# Side-chain swaps in a minibinder against an LPS-assembly lipoprotein

The site on this Paracoccaceae LPS-assembly lipoprotein posed a problem of mixed chemistry. Acidic and basic side chains lay close to an exposed phenylalanine and a loop proline, so a binder had to cover nonpolar surface while accommodating the charges around it.

Target sequence: MSSPDRRTLLLSGLGFGLAACGFTPAYAPNGPAAGLQGTIRLAEPSDKNAFDFVERMEERLGKPKEARYDLTYRITTTVESVGLQTDNTYTRYSIIGTIDWGVIDHATGERVTGGVARNFTSYSATGSTVAGLSAEEDAGYRLMRMLADQIVTQLVGTASRWAP

Starting binder, 76 residues: SLEELMRTVSAIFRIMAKRDEKYVNVGEIVVREAVENGRSLEELEEELRKLFKVKRKEDKRYLKYIMRKVRDFLEA

The predicted pose of the binder on its target:
Amino acid sequence: MSSPDRRTLLLSGLGFGLAACGFTPAYAPNGPAAGLQGTIRLAEPSDKNAFDFVERMEERLGKPKEARYDLTYRITTTVESVGLQTDNTYTRYSIIGTIDWGVIDHATGERVTGGVARNFTSYSATGSTVAGLSAEEDAGYRLMRMLADQIVTQLVGTASRWAP
Amino acid sequence: SLEELMRTVSAIFRIMAKRDEKYVNVGEIVVREAVENGRSLEELEEELRKLFKVKRKEDKRYLKYIMRKVRDFLEA
Repeated sequence: MSSPDRRTLLLSGLGFGLAACGFTPAYAPNGPAAGLQGTIRLAEPSDKNAFDFVERMEERLGKPKEARYDLTYRITTTVESVGLQTDNTYTRYSIIGTIDWGVIDHATGERVTGGVARNFTSYSATGSTVAGLSAEEDAGYRLMRMLADQIVTQLVGTASRWAP
Repeated sequence: SLEELMRTVSAIFRIMAKRDEKYVNVGEIVVREAVENGRSLEELEEELRKLFKVKRKEDKRYLKYIMRKVRDFLEA
């Protein structure tokens, strides 16, 4: 049977926490995304936001070899200033992002799931112009990764309904 | 398909070249010629690196993506 050592010898016994030791499964064979690995092809990215989004999606879902599904997306971002200084300048900004996404069964052409992911990041633009541009780029990058992670969570959480 | 590959790499070239379509056109020619004539991937990567003056971390990410797509196409 299992080890008396906190059930660690089972497939899912002791949590293989990354923080504790090499027992944290960075990727477990039957983990949350295992059934979807390599099955979803992302629409081609055509701008920086789309590239950052697709890059993260592929990190989470793997590269498709024989994709069963095609994922389409539409990305919209807006930048809003917050906090007005006494010299009529702004030092803080928020980037709000929305991704309208859908999953199409490649063989049938039917949309099998979809949704809308929305999130935001903030950044400070104090200092030089170069520092402000760098902060904005980093905030946009983080935002796309956050939105991708939200979508992956929804895909995995609902997969039994659309990916039997 | 080669046309799907070219569409993919052209989109990324536009990100890298920003508003300069001359670099996009040259990049497309270089990739198509490399695929059709069987040039080494190492040679292709170096040509693209020089063409787009790849130095920024962002541009390195784009080039890496392009080379992966070309490699996947050739190995399919």

All structures and binding effects here were computed, not measured, and may be mistaken.

In the starting model, binder helix 1 lay along the target loop from Glu44 to Asp47 and reached Phe51. Binder helix 4 faced the target helix carrying Lys48, Phe51, Asp52, Glu55 and Glu58. Each mutant was built on the incumbent, the best design up to that point, and compared with it. Swapped residues always belong to the binder.

## Tyr62→Glu

This swap was predicted to be severely deleterious. Tyr62, on helix 4, had rested against the target's Phe51, and with glutamate there the model found no reliable placement for the binder. A carboxylate probably made a poor cover for an aromatic ring. The starting design remained the incumbent.

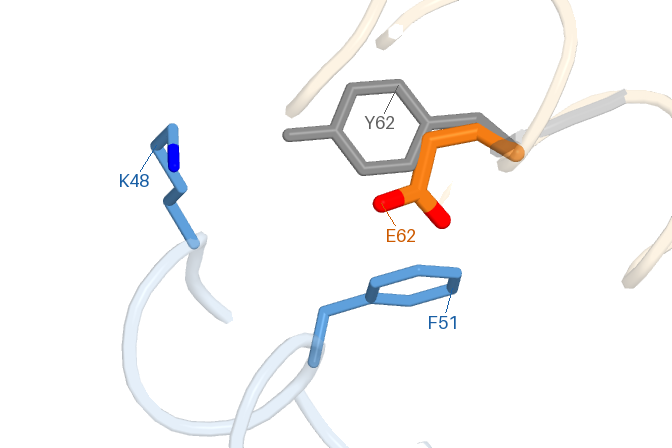
Tyr62→Glu overlaid on the earlier pose near target Lys48 and Phe51, with the old side chain gray, the new one orange and target residues blue. Each close-up shows one of several predicted models, with close polar atoms joined by dashes; some don't hold up in repeat predictions, and the text doesn't count them.

## Glu4→Gln/Tyr62→Leu/Asp72→Gln

The mutant was predicted to bind worse and was dropped. Leu62 still touched the target's Phe51, but binder Ile12 lost its contact with that ring, while Ile15 gained one with target Lys48. Positions 4 and 72 had no stable contacts before or after. Poorer coverage of Phe51 was a possible cause, though no swap was isolated.

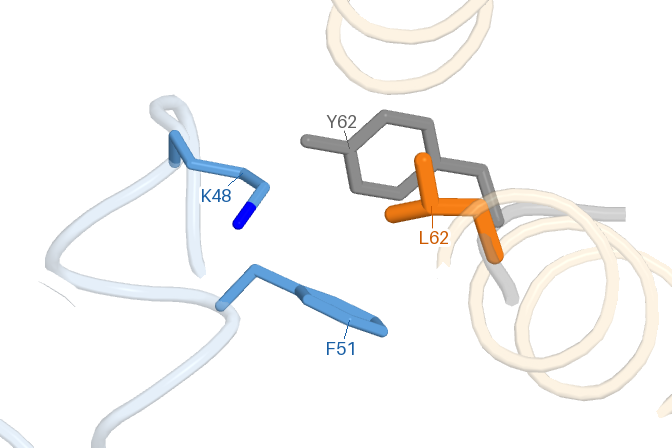
Tyr62→Leu beside target Lys48 and Phe51.

## Glu4→Lys

Predicted binding was improved, and this mutant became the incumbent. Glu4, on helix 1, had made no lasting contact, and the lysine only grazed the target's Glu44. The benefit may have come from replacing a negative charge with a positive one near an acidic loop.

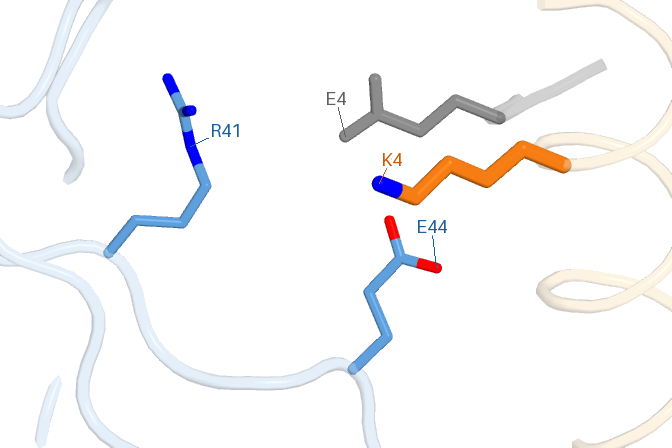
Glu4→Lys with target Arg41 and Glu44.

## Thr8→Trp/Tyr62→Met/Tyr65→Trp

By the model, this mutant was more likely to bind, and all three swaps were carried forward. Thr8 had touched and hydrogen-bonded to the target's Glu44, whereas Trp8 spread across Ala43, Glu44, Pro45 and Val54. Met62 kept the contact with target Phe51 and added Lys48. Trp65 also stayed on Phe51, exchanging Pro45 for Glu55.

Elsewhere, binder Ile12 and Ile15 gained contact with target Pro45, and Arg7 formed a salt bridge with Glu44. Binder Ala11, Arg61 and Arg68 stopped pressing against target Ser46, Phe51 and Lys63, respectively. The broad indole rings plausibly buried more surface, but the gain belonged to the set as a whole.

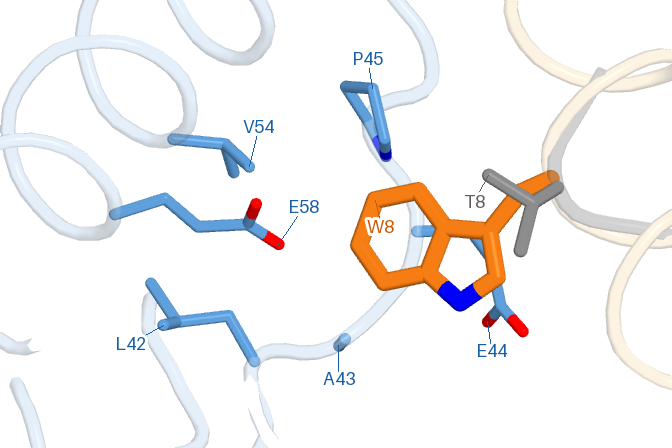
Thr8→Trp among target Ala43, Glu44, Pro45 and Val54, with the old binder overlaid on the new pose.

## Lys4→Arg/Ile12→Val/Arg39→Gln

Together these swaps were predicted to be neutral, so the incumbent stood. Lys4 had no persistent partner in the incumbent, and Arg4 approached the like-charged target Arg41. Valine at 12, one carbon smaller than isoleucine, held target Phe51 but lost Pro45. Loop position 39 made no stable contact in either form.

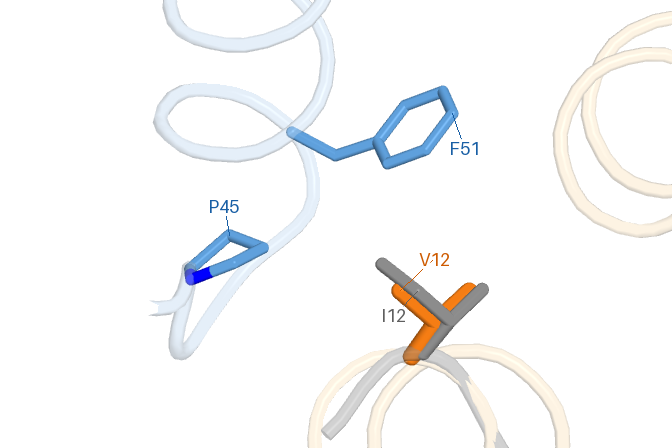
Ile12→Val next to target Pro45 and Phe51.

## Arg7→Glu

The swap was predicted to impair binding and was not kept. It turned the salt bridge between helix 1 and the target's Glu44 into a close pair of negative charges, the likely cause of the decline. Binder Met62 also lost contact with target Lys48, and Trp65 with Glu55.

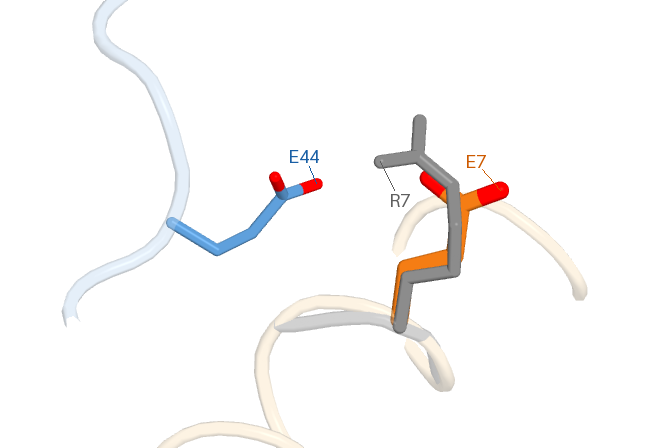
Arg7→Glu facing target Glu44.

## Ile15→Asn/Arg56→Lys/Lys69→Tyr

Predicted binding was greatly reduced, leaving no dependable model of the complex. Ile15 had lain against the target's Pro45, Ser46 and Asp47, while Arg56 and Lys69 had formed salt bridges with target Glu137 and Glu58. Asparagine made the first contact polar, and tyrosine removed the charge at 69; either could have been costly. The incumbent was retained.

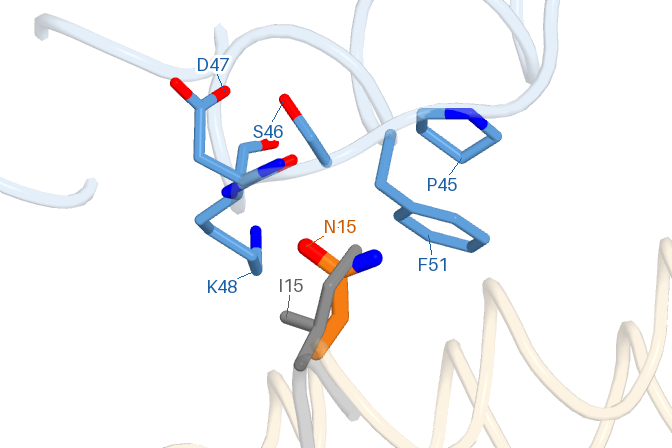
Ile15→Asn overlaid on the earlier pose near target Pro45, Ser46 and Asp47.

## Ala76→Gly

Predicted binding was essentially unchanged, and the swap was not adopted. The binder's last residue had no steady partner as alanine or glycine. Binder Trp65 lost its contact with target Glu55, apparently at little cost.

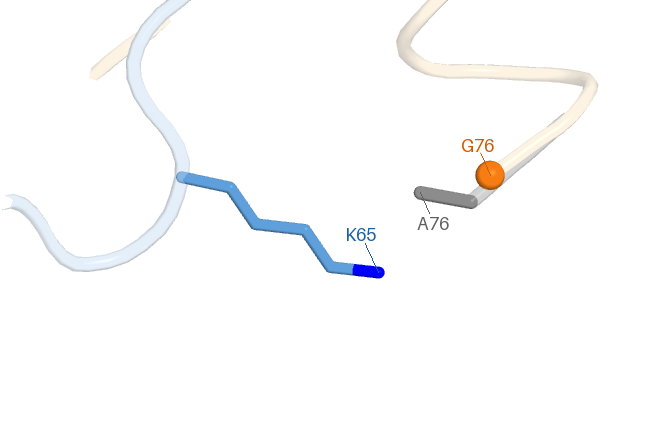
Ala76→Gly with target Lys65.

## Ile15→Thr/Lys69→Arg/Ala76→Lys

The model made this mutant far less likely to bind and could not position it with confidence. Arg69 kept the charge that had paired with target Glu58, and position 76 had been free of stable contacts. Suspicion therefore fell on Thr15, which offered a hydroxyl and less hydrocarbon to the target's Pro45 loop. None of the swaps was kept.

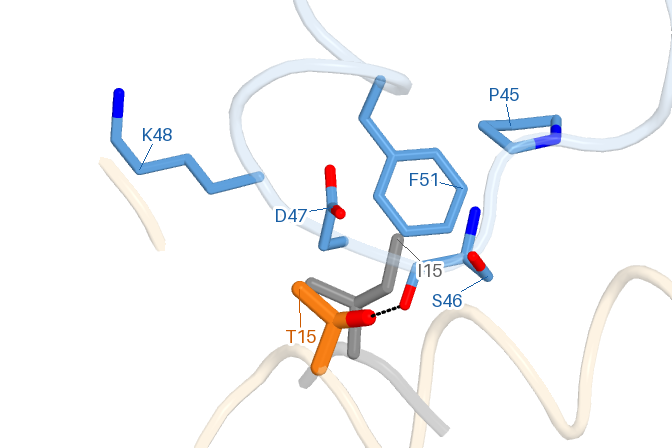
Ile15→Thr beside target Pro45, Ser46 and Asp47.

## Val30→Leu

This swap was predicted to be neutral, and the incumbent stayed. Position 30 lay on helix 2, away from the target, where the extra carbon made no interface contact.

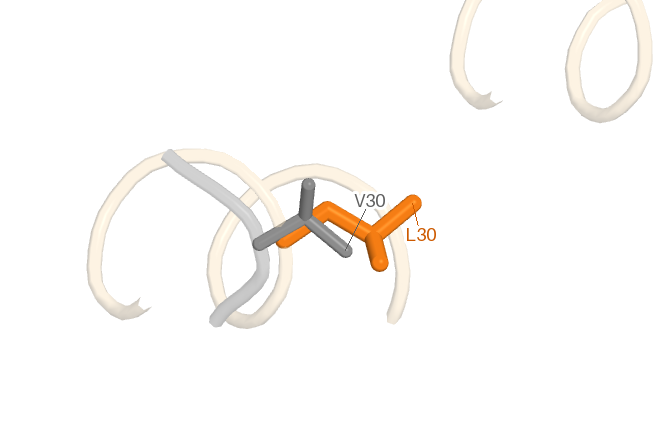
Val30→Leu, with no target residue close enough to draw.

## Ile15→Leu/Met62→Phe/Arg68→Tyr

The mutant was predicted to bind much worse and was discarded, with no trustworthy pose to inspect. Arg68 had only brushed target Lys63, whereas Ile15 had covered the Pro45 loop and Met62 had touched Lys48 and Phe51. Both of the latter positions stayed nonpolar, so the trouble may have been shape: leucine branches differently from isoleucine, and phenylalanine is bulkier and stiffer than methionine.

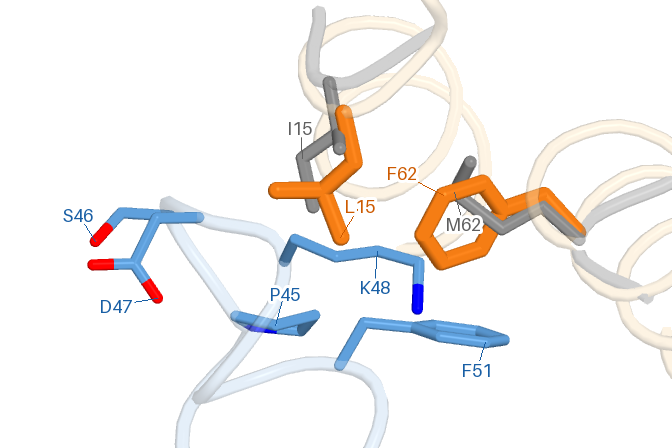
Ile15→Leu and Met62→Phe overlaid on the earlier pose near target Pro45, Lys48 and Phe51.

## Ala11→Ser/Ile15→Lys/Asp72→Gly

These swaps were predicted to impair binding severely and were set aside. Ala11 had touched target Glu44, and Asp72 had formed a salt bridge with target Lys63. Lys15 might have paired with target Asp47, but no credible complex emerged. It also removed a branched nonpolar contact, while Gly72 gave up the salt bridge and could have loosened helix 4.

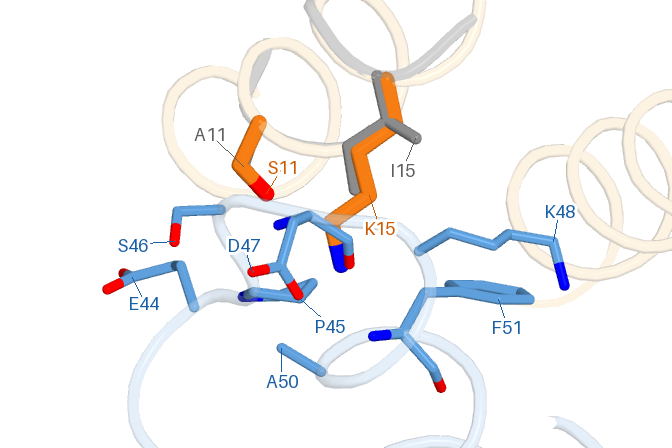
Ile15→Lys and Ala11→Ser overlaid on the earlier pose along target Glu44 to Lys48.

## Arg7→His/Ile15→Arg/Arg56→Met

Predicted binding fell sharply, and the binder's placement became uncertain. Mostly uncharged histidine and nonpolar methionine replaced the arginines that had paired with target Glu44 and Glu137. Arg15 put a long, charged chain where isoleucine had fitted against the target loop. Any of these could have contributed, and the incumbent held.

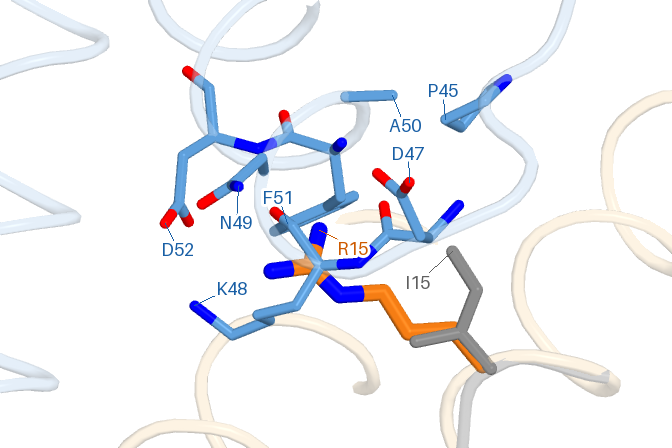
Ile15→Arg overlaid on the earlier pose near target Pro45, Asp47 and Phe51.

## Glu58→Asn/Arg61→Gln/Met62→Phe

This combination was predicted to be strongly deleterious, gave no settled pose and was rejected. Binder Glu58 had formed a salt bridge with target Lys48, although it also sat near the acidic Asp52 and Glu137. Arg61, itself near Lys48, had bridged target Asp52 and Glu55 and touched Tyr141. Neutral amides could not reproduce those ion pairs, and Phe62 may again have fitted poorly beside Phe51.

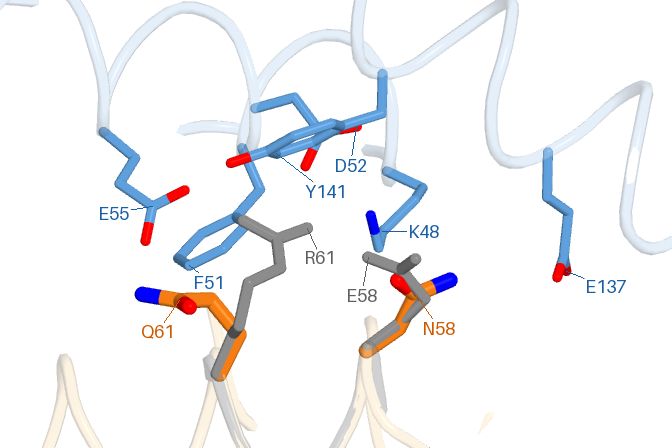
Arg61→Gln and Glu58→Asn overlaid on the earlier pose near target Lys48, Asp52, Glu55 and Tyr141.

## Glu58→Asp/Met62→Phe/Asp72→Ser

By the model, binding was much less likely, and the incumbent was unchanged. Aspartate kept the charge at 58 with less reach toward target Lys48, and Ser72 lacked the charge to pair with target Lys63. With no reliable pose, the cause stayed open, although Phe62 had now appeared in three mutants with large predicted losses.

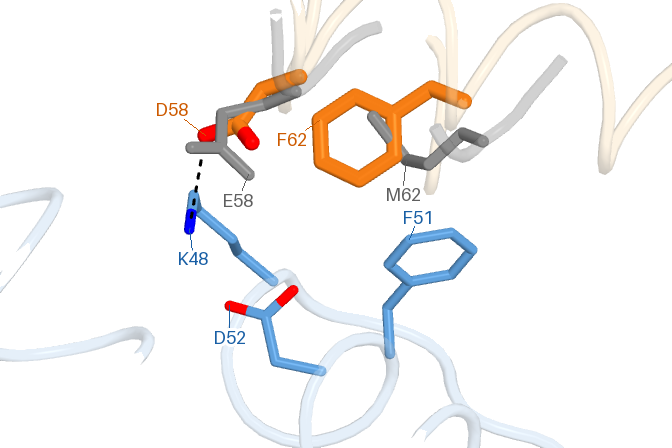
Glu58→Asp and Met62→Phe with target Lys48, Phe51 and Asp52.

## Lys4→Arg/Phe13→Leu/Glu58→Leu

This mutant was predicted to bind better and became the incumbent. Leu58 gave up the salt bridge with target Lys48 but still lay against that residue, added a contact with Phe51 and removed a negative charge near Asp52 and Glu137. Binder Arg61 regained Phe51 and no longer sat close to Lys48, which Met62 also stopped touching. Arg4 rested against target Arg41 despite their like charges, and position 13 had no steady contact before or after.

Arg4 had earlier been part of a neutral mutant, so the exchange of repulsion for nonpolar contact at 58 was the likeliest explanation, though it was not tested alone.

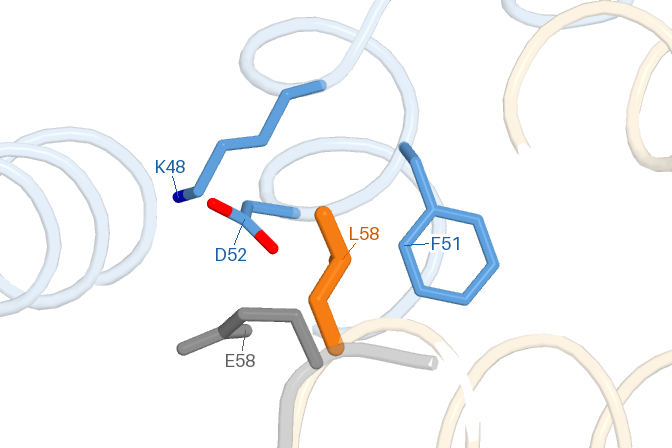
Glu58→Leu beside target Lys48, Phe51 and Asp52.

## Ile12→Val/Ile15→Val/Arg61→Met

The model predicted far worse binding and offered no convincing pose, so the swaps were dropped. The valines shortened both side chains that had met target Pro45, and Met61 could not form salt bridges with Asp52 and Glu55. Val12 had been tolerated earlier, which pointed toward position 15, position 61 or their combination.

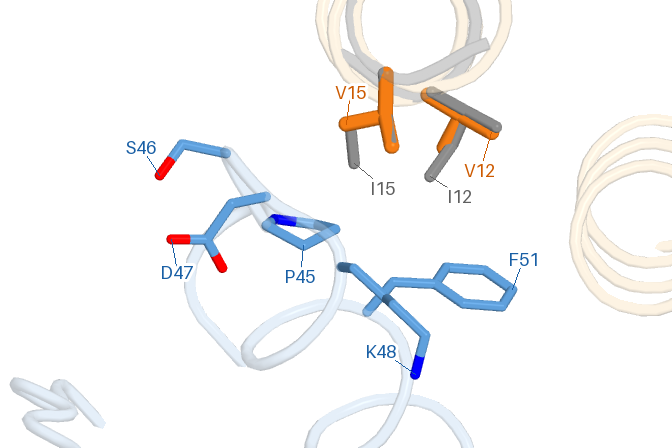
Ile15→Val and Ile12→Val overlaid on the earlier pose near target Pro45 and Phe51.

## Met6→Leu/Leu58→Glu/Met62→Tyr

Predicted binding was reduced, and the incumbent was kept. Restoring glutamate at 58 lost the contact with target Phe51 and returned a negative charge near Asp52, without restoring the Lys48 salt bridge. Tyr62 still touched Phe51, and position 6 had no stable partner either way. Binder Arg61 again neared target Lys48, Ile12 lost Pro45, and Arg56 lost its bridge to Glu137. This was consistent with a preference for Leu58 and Met62, without separating them.

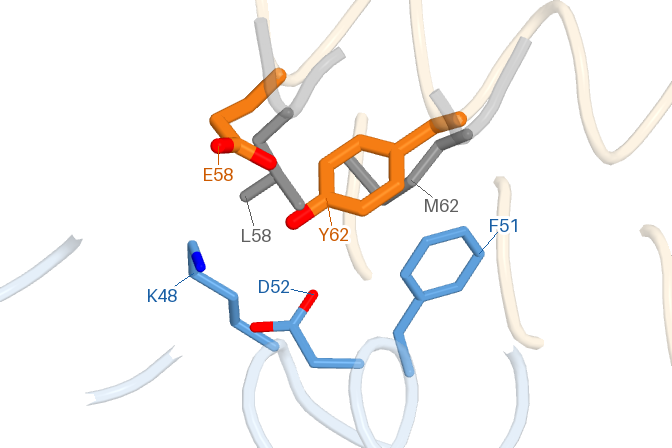
Leu58→Glu and Met62→Tyr with target Lys48, Phe51 and Asp52.

## The final design

The best design overall came from the Lys4→Arg/Phe13→Leu/Glu58→Leu mutant. It differed from the start by Glu4→Arg/Thr8→Trp/Phe13→Leu/Glu58→Leu/Tyr62→Met/Tyr65→Trp and was predicted to bind far better, with a confidently modelled interface.

Final sequence: SLERLMRWVSAILRIMAKRDEKYVNVGEIVVREAVENGRSLEELEEELRKLFKVKRKLDKRMLKWIMRKVRDFLEA

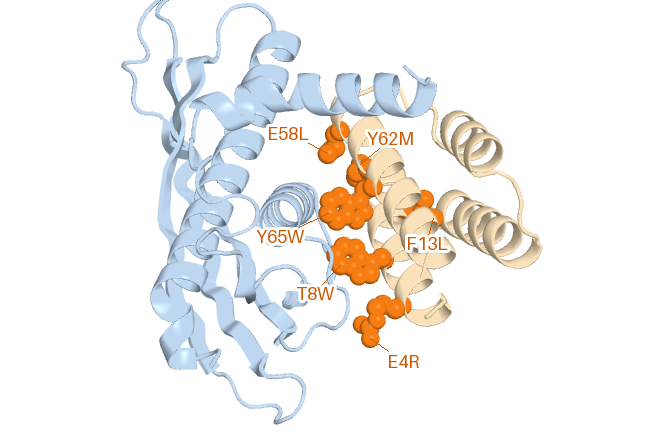
The final complex, with the target pale blue, the binder pale orange and side chains that differ from the start as orange spheres.

## What the target wanted from a binder

The predictions favored a nonpolar cluster around target Phe51, built from binder Ile12, Leu58, Met62 and Trp65, with Trp8 spanning target Ala43 to Pro45 and Val54. They also favored isoleucine at 15 against the Pro45 loop. Every replacement there, nonpolar, polar or charged, came with a large predicted loss, though always alongside other swaps.

Around this core, the favored design placed positive side chains opposite the target's acids: Arg7 with Glu44, Arg56 with Glu137, Arg61 with Asp52 and Glu55, and Lys69 with Glu58. Binder Asp72 paired with target Lys63. Of these, only Arg7 was changed alone. Position 4 did better with lysine than glutamate and also accepted arginine.

The clearest things to avoid, by the model, were acids at binder position 62, against Phe51, and at 7, beside Glu44. Phenylalanine at 62, an acid at 58 and loss of the charge at 61 were disfavored on less direct evidence, while small swaps at 30 and 76 made little predicted difference.